Nanobody variants against a Pseudomonas cold shock domain-containing protein

A tryptophan on a β-strand, flanked by a phenylalanine and by polar and charged side chains, marked the nanobody site on the target, a cold shock domain-containing protein from Pseudomonas. All structures and changes in binding described here were computed, and none was checked by experiment.

Target sequence: MNDLLQGRVAWFDTDQAFGCILGANGVSFLLQGRHLLDPGTPPCRGQVYQFKPVYRKNAWWALQASPLLPLPDELTVGVPDDHPN

Starting nanobody sequence: QVQLVESGGGLVQAGGSLRLSCAASGFISSYAISGWYRQAPGKQRELVAAIYGGGDTYYADFVKGRFTISRGNAKNTVYLQMNSLSVEDTAVYYCATLVYDRAENDFDLYWGQGTQVTVSS

Co-folded model of the target and the binder:
Amino acid sequence: MNDLLQGRVAWFDTDQAFGCILGANGVSFLLQGRHLLDPGTPPCRGQVYQFKPVYRKNAWWALQASPLLPLPDELTVGVPDDHPN
Amino acid sequence: QVQLVESGGGLVQAGGSLRLSCAASGFISSYAISGWYRQAPGKQRELVAAIYGGGDTYYADFVKGRFTISRGNAKNTVYLQMNSLSVEDTAVYYCATLVYDRAENDFDLYWGQGTQVTVSS
């Protein structure tokens, strides 16, 4: 079963290669440039990305992140089940 | 190592204002990325605002122009000015800072303990 999520890029600092993807219900996922599948095209605010959600260091992170165009948001954006709080 | 201490929370009437502060103890690079998050009981911690780059900002849609994130002159303090507060803003507010570790070529994530904001009708 595929456990990827989708979200929209909230912001991305190209100089530090760090940003945030916003998913459903206000859940945010931290995004490092090294976790982009295609680092040659930096994320821009508003782009839809697919990613593997990982919880560690008391935050959600987006791994293996790649852009998705076009894709319906409501089918794949969700709150990860394995974080009780 | 960095420690973050939030302050400025408390009880306020709807329509009122609060200014949250996040003071860092220890050394922080001028390139630190900082943000404010909030968590209400039974809900997920959600991003409120971030400040990054040379002062670029991001605000969640629910902020609707009411809050302003900023840095102090020394850049070891981050503020969140909160105006026009409503009961829906009641939550514990957390400061978060990402500091680039050149030796590890990676970011270290730091959180404060949180400060309670309670908005009464």

Residues were numbered sequentially along each chain, not by an antibody scheme. In the starting model, binder Ile33, Ala50, Tyr52 and Tyr58 surrounded that tryptophan, target Trp11, while binder Ile33, Leu98 and Phe107 lay against target Phe18. Each mutant was made from, and compared with, the baseline, meaning the best design up to that point.

With D106R+F107N, predicted affinity fell sharply. In the binder's CDR3, Asp106 had formed a salt bridge with target Arg34 and a hydrogen bond to target Gln32, while Phe107 had rested on target Phe18. The mutant could not be placed reliably. Charge repulsion and the loss of an aromatic contact were both plausible causes.

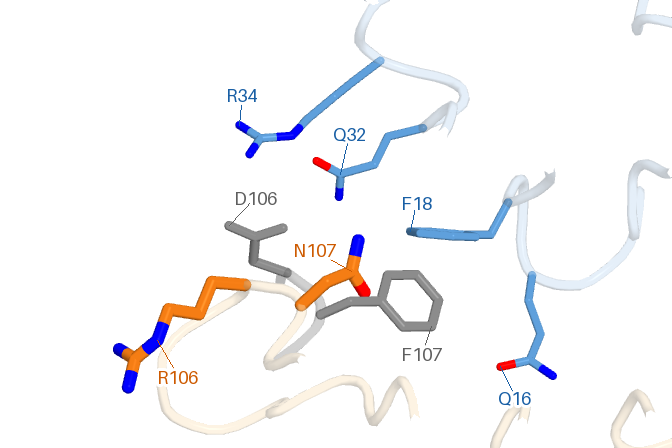
D106R+F107N laid onto the baseline pose near target Gln16, Phe18, Gln32 and Arg34, with old side chains gray, new ones orange and target residues blue. Throughout, dashed lines are the polar contacts of just the one model drawn; only those that persist from model to model count as bonds in the text.

Y31N+L109V raised predicted affinity and became the baseline. In CDR1, binder Asn31 kept the hydrogen bond to target Gln16, which came from the backbone and needed no tyrosine ring. In CDR3, binder Leu109 had touched target Lys57, whereas the shorter valine met target Trp61, a reasonable partner for a nonpolar side chain. Binder Leu47 also gained a backbone hydrogen bond to target Ser28, and binder Phe107 reached target Gln32. Neither replacement was tested alone.

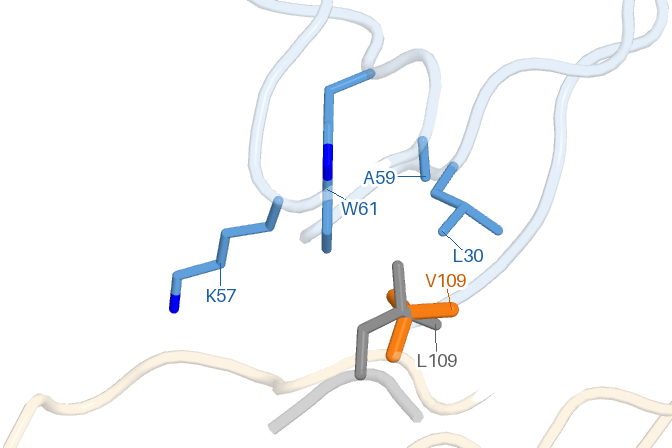
L109V beside target Leu30, Lys57, Ala59 and Trp61.

Y58M+V109I caused a large fall in predicted affinity. In CDR2, binder Met58 kept the tyrosine's contacts with target Ala10 and Trp11 but exchanged target Arg45 for Cys20, while binder Ile109 still met target Trp61. Binder Ala50 lost contact with target Trp11, as did binder Tyr52 and Gly53 with target Asp13, suggesting that CDR2 as a whole sat less well.

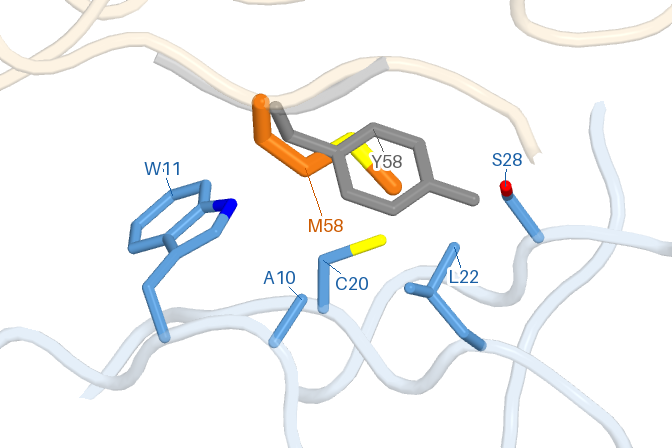
Y58M, with the baseline laid onto the mutant's pose, near target Ala10, Trp11 and Cys20.

Predicted affinity fell steeply with I33F+G53A. Binder Phe33, in CDR1, retained target Trp11 and Phe18 but lacked the isoleucine's contact with target Gln16. Binder Ala53 touched that glutamine and gave up the glycine's backbone hydrogen bond to target Asp13. The backbone bonds from binder Asn31 and Leu47 also disappeared, so the added bulk may have shifted the nanobody.

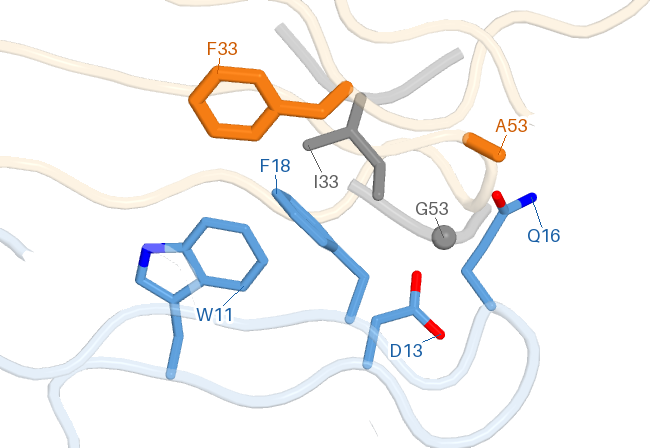
I33F+G53A among target Trp11, Asp13, Gln16 and Phe18.

The single replacement D108W lowered predicted affinity greatly. Binder Asp108, in CDR3, had formed a salt bridge with Lys57 in a target loop, and the mutant yielded no dependable complex. Tryptophan both removed the complementary charge and added a large ring, and either could have been responsible.

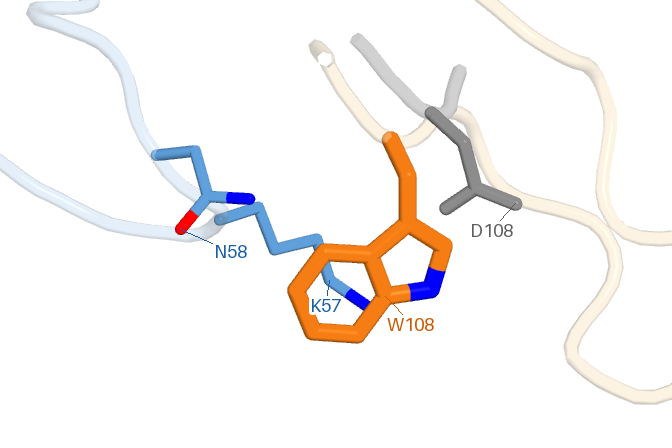
D108W next to target Lys57 and Asn58.

For I33Y+Y58R, predicted affinity dropped far below the baseline. Binder Ile33 and Tyr58 had both bordered target Trp11, and the mutant's orientation was uncertain. Judging from the old contacts, tyrosine might have crowded the space between target Trp11 and Phe18, while arginine would have brought a like charge toward target Arg45.

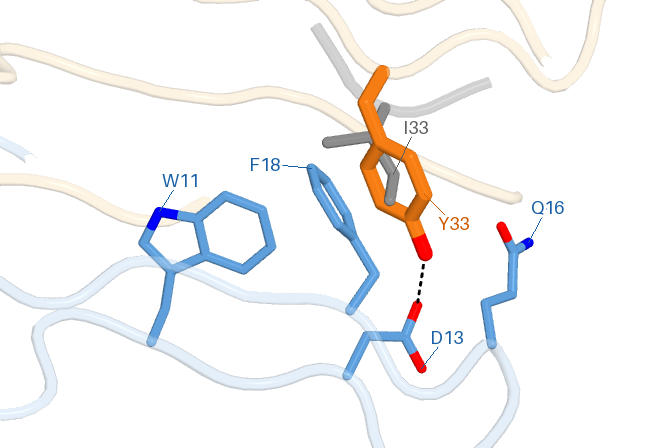
I33Y with target Trp11, Asp13, Gln16 and Phe18.

N31I+Y58S brought a steep fall in predicted affinity. The new contacts could not be assigned with confidence. Binder Asn31 had bonded to target Gln16 through its backbone, which isoleucine could in principle also do, whereas serine was probably too short to cover target Ala10, Trp11 and Arg45 as binder Tyr58 had. The pair did not separate these effects.

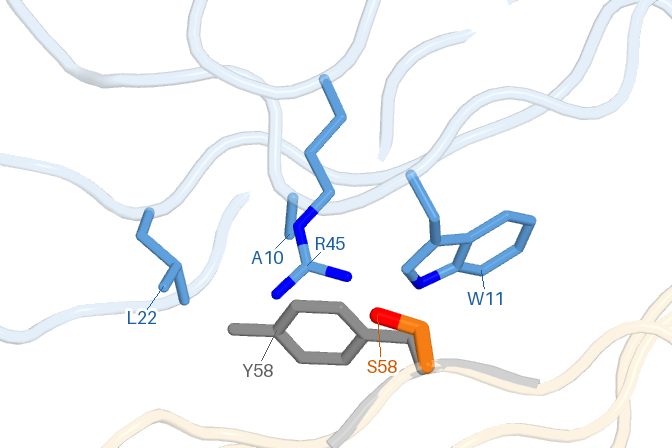
Y58S laid onto the baseline pose near target Ala10, Trp11, Leu22 and Arg45.

When N105G+D108I was introduced, predicted affinity fell heavily. Binder Asn105 had made a backbone hydrogen bond to target Arg34, and binder Asp108 had paired with target Lys57. No trustworthy arrangement emerged for the mutant. Glycine may have loosened CDR3, and isoleucine, like tryptophan before it, could not supply the salt bridge.

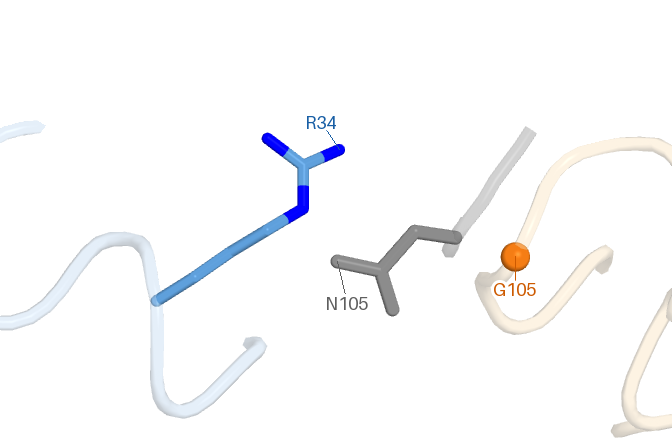
N105G beside target Arg34.

Y52E+F107Y reduced predicted affinity by a wide margin. Binder Tyr52 had lain against target Trp11 and Asp13; glutamate lost the tryptophan and put a negative charge close to the aspartate, a probable repulsion. The backbone bond of binder Gly53 moved from target Asp13 to Gln16. Binder Tyr107 kept the contacts with target Phe18 and Gln32, leaving the effect of its hydroxyl unknown.

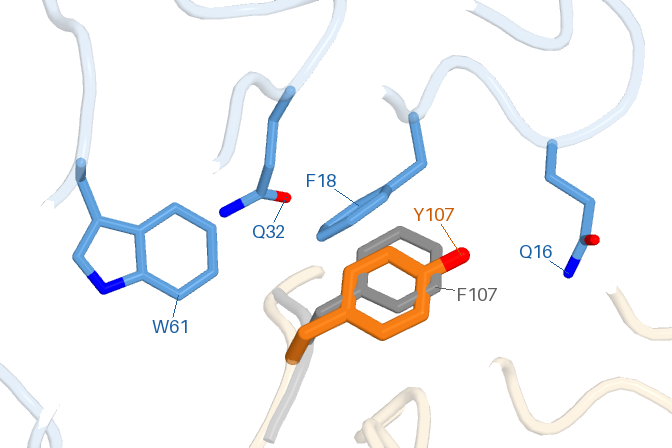
F107Y among target Gln16, Phe18, Gln32 and Trp61.

With I33W+Y52M, the fall in predicted affinity was again large. Binder Trp33 touched target Trp11 and Phe18 but not Gln16, and binder Met52 kept target Trp11 but not Asp13. Binder Leu47 and Gly53 lost their backbone bonds, and binder Trp111 its packing against target Asn58. A new salt bridge from binder Glu104 to target Lys57 evidently did not compensate. Crowding by a ring at binder position 33 remained a possible cause.

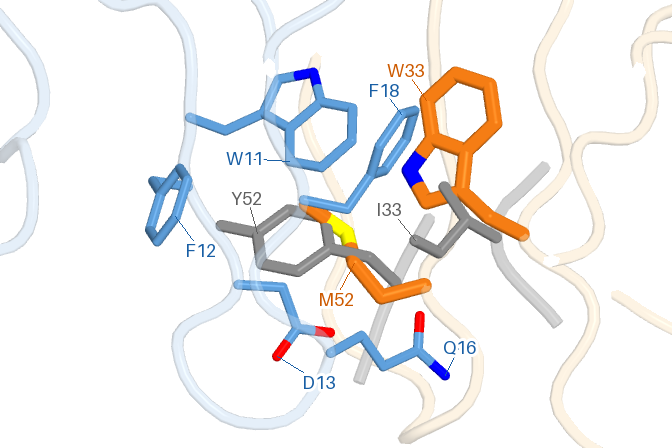
I33W+Y52M near target Trp11, Asp13, Gln16 and Phe18.

N31S left predicted affinity essentially unchanged, and the baseline kept Asn31. Serine made the same backbone hydrogen bond to target Gln16, so either small polar side chain appeared to suit the position. The bond from binder Leu47 to target Ser28 vanished without evident cost, implying that it contributed little.

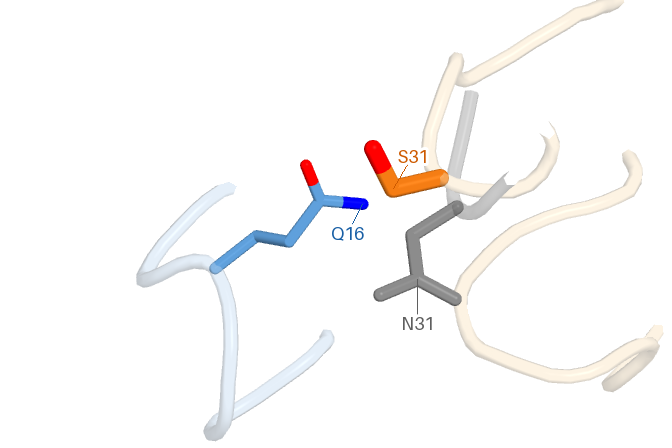
N31S beside target Gln16.

Predicted affinity fell sharply with F107Q. Binder Gln107 still touched target Phe18 and Gln32, and added hydrogen bonds to the backbone of target Gln16 and Ala17. Elsewhere, binder Ile33 reached target Asp13, binder Leu47 lost its backbone bond, and binder Asp106 lost a salt bridge with target Arg56. Burying an amide costs its hydrogen bonds to water, so the new bonds probably could not repay the loss of ring-to-ring packing.

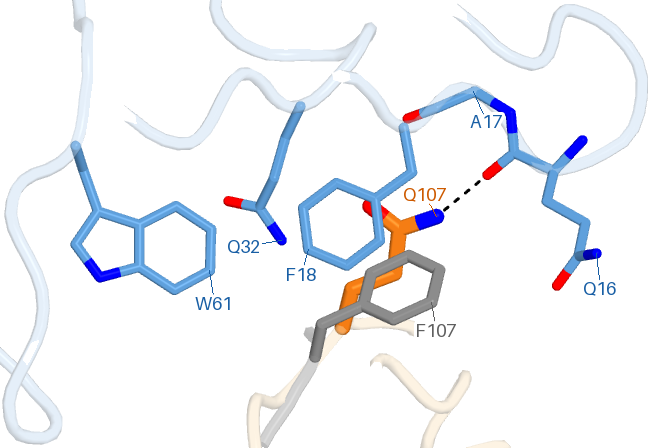
F107Q with target Gln16, Ala17, Phe18 and Gln32.

Y52R+L98Y held predicted affinity about level and was not carried forward. Binder Arg52 left target Trp11 but formed salt bridges with target Asp13 and Asp15, complementing the acidic patch where glutamate had met a like charge. Binder Tyr98 kept the leucine's contacts with target Phe18 and Leu30 and extended to target Trp11. Binder Ile33 traded target Phe18 for Asp13, and binder Gly53 lost its backbone bond. Gains and losses may have cancelled.

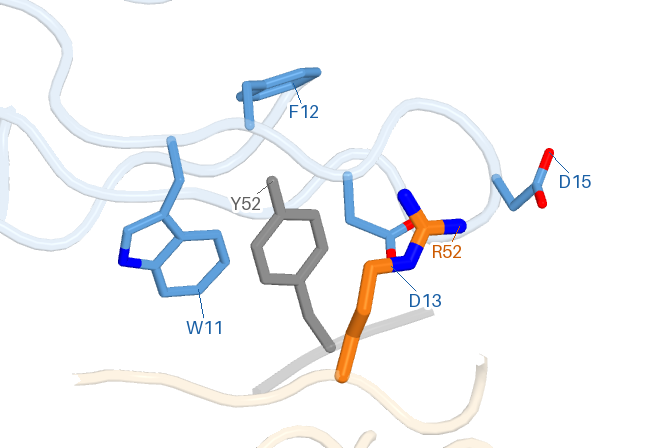
Y52R near target Trp11, Phe12, Asp13 and Asp15.

Y52Q+F107L sent predicted affinity far below the baseline. Binder Tyr52 and Phe107 had set their rings against target Trp11 and Phe18, respectively, and the mutant had no well-defined position on the target. Removing both rings plausibly left too little contact with this aromatic surface, even though leucine remained hydrophobic.

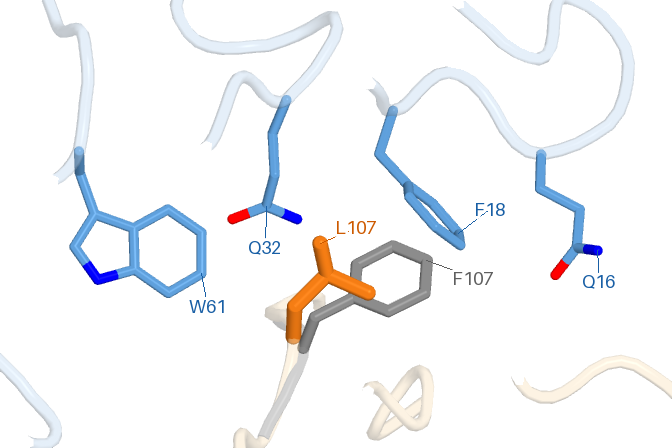
F107L among target Gln16, Phe18, Gln32 and Trp61.

With V109Y alone, predicted affinity fell greatly. Binder Val109 had fitted against target Trp61, and the mutant complex was too uncertain to interpret. Leucine, valine and isoleucine had each been accommodated in earlier models, which suggested that the long, rigid tyrosine exceeded the available room.

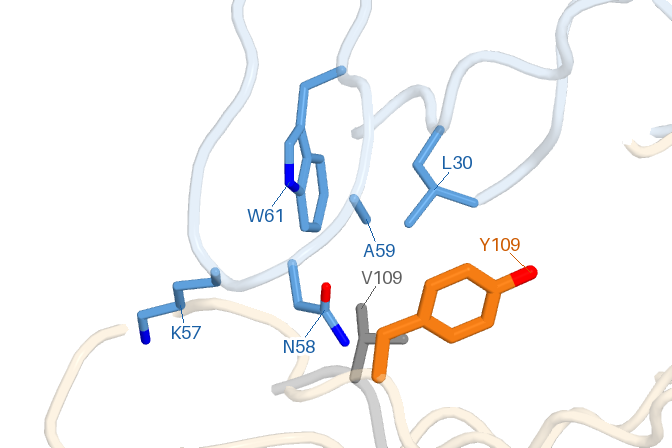
V109Y beside target Leu30, Lys57, Ala59 and Trp61.

Predicted affinity rose with L98I, which was carried into the baseline. In CDR3, binder Ile98 touched target Phe18 and Leu30, just as leucine had. Binder Phe107 gained a backbone hydrogen bond to target Lys57, binder Leu47 exchanged its bond to target Ser28 for contact with target Leu22, and binder Ile33 lost target Gln16. Branching nearer the backbone may have seated the loop better, although the residue's own contacts did not explain the rise.

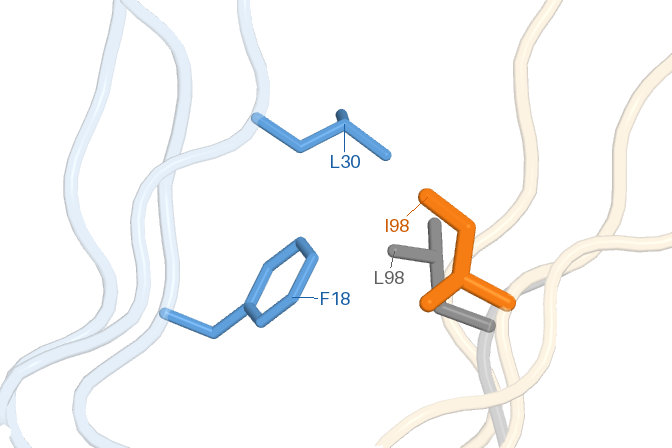
L98I against target Phe18 and Leu30.

D106W produced a large drop in predicted affinity. In the baseline, binder Asp106 hydrogen-bonded to target Gln32 and formed salt bridges with target Arg34, Arg56 and Lys57. The mutant could not be positioned with any certainty. A small acidic group apparently suited this basic cluster in a way that neither a neutral indole nor the earlier arginine could.

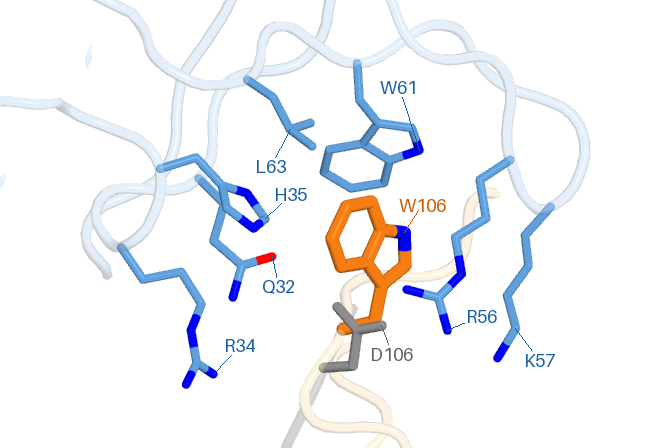
D106W among target Gln32, Arg34, Arg56 and Lys57.

For Y52W+Y58N, predicted affinity fell steeply. Binder Trp52 preserved the contacts with target Trp11 and Asp13. Binder Asn58 still touched target Trp11 and hydrogen-bonded to the backbone of target Ala10, but lacked the tyrosine's packing against that alanine and target Arg45. Binder Ile33 regained target Gln16, while binder Leu47 left target Leu22 and binder Gly53 lost its bond to target Asp13. Enlarging one CDR2 side chain while shrinking another may have spoiled the fit.

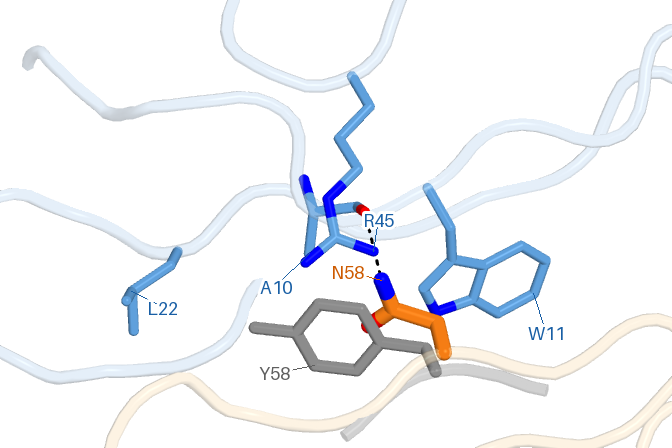
Y58N near target Ala10, Trp11, Leu22 and Arg45.

The best design of the series carried Y31N+L98I+L109V, and its predicted affinity was far above that of the starting nanobody. Its interface was modelled with confidence, and included framework contacts from binder Gln44, Leu47 and Trp111 to target Val27, Leu22 and Asn58, respectively.

Final nanobody sequence: QVQLVESGGGLVQAGGSLRLSCAASGFISSNAISGWYRQAPGKQRELVAAIYGGGDTYYADFVKGRFTISRGNAKNTVYLQMNSLSVEDTAVYYCATIVYDRAENDFDVYWGQGTQVTVSS

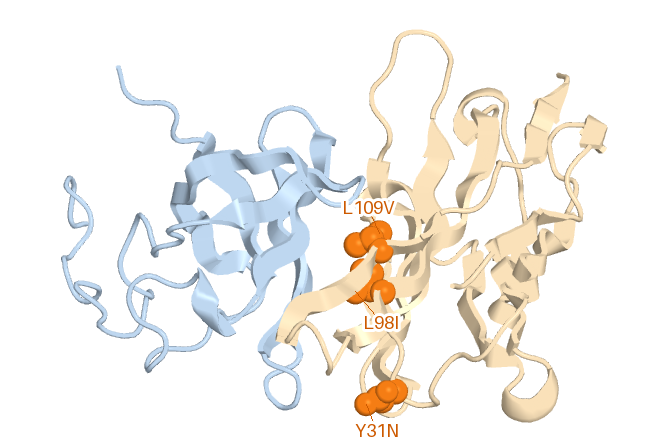
The whole final complex, with the target pale blue, the binder pale orange and the side chains of Y31N+L98I+L109V as orange spheres.

Overall, the predictions favored closely fitted nonpolar cover for the target's aromatic residues. Around target Trp11, this meant binder Ile33, Ala50, Tyr52 and Tyr58, with Gly53 bonding to target Asp13, although the evidence there came only from paired replacements and binder Ala50 was never varied. Target Phe18 was best served by isoleucine at binder position 98 and phenylalanine at 107, and target Ala59 and Trp61 by a compact valine at binder position 109. The target's basic residues called for aspartate at binder positions 106 and 108. Binder position 31 accepted asparagine or serine, and arginine at 52 was tolerated alongside Tyr98. In the binder, the predictions disfavored removing either aspartate, making position 107 polar, or placing tyrosine at 109, and, less certainly, rings at 33, an acid at 52 or any tested substitute for Tyr58.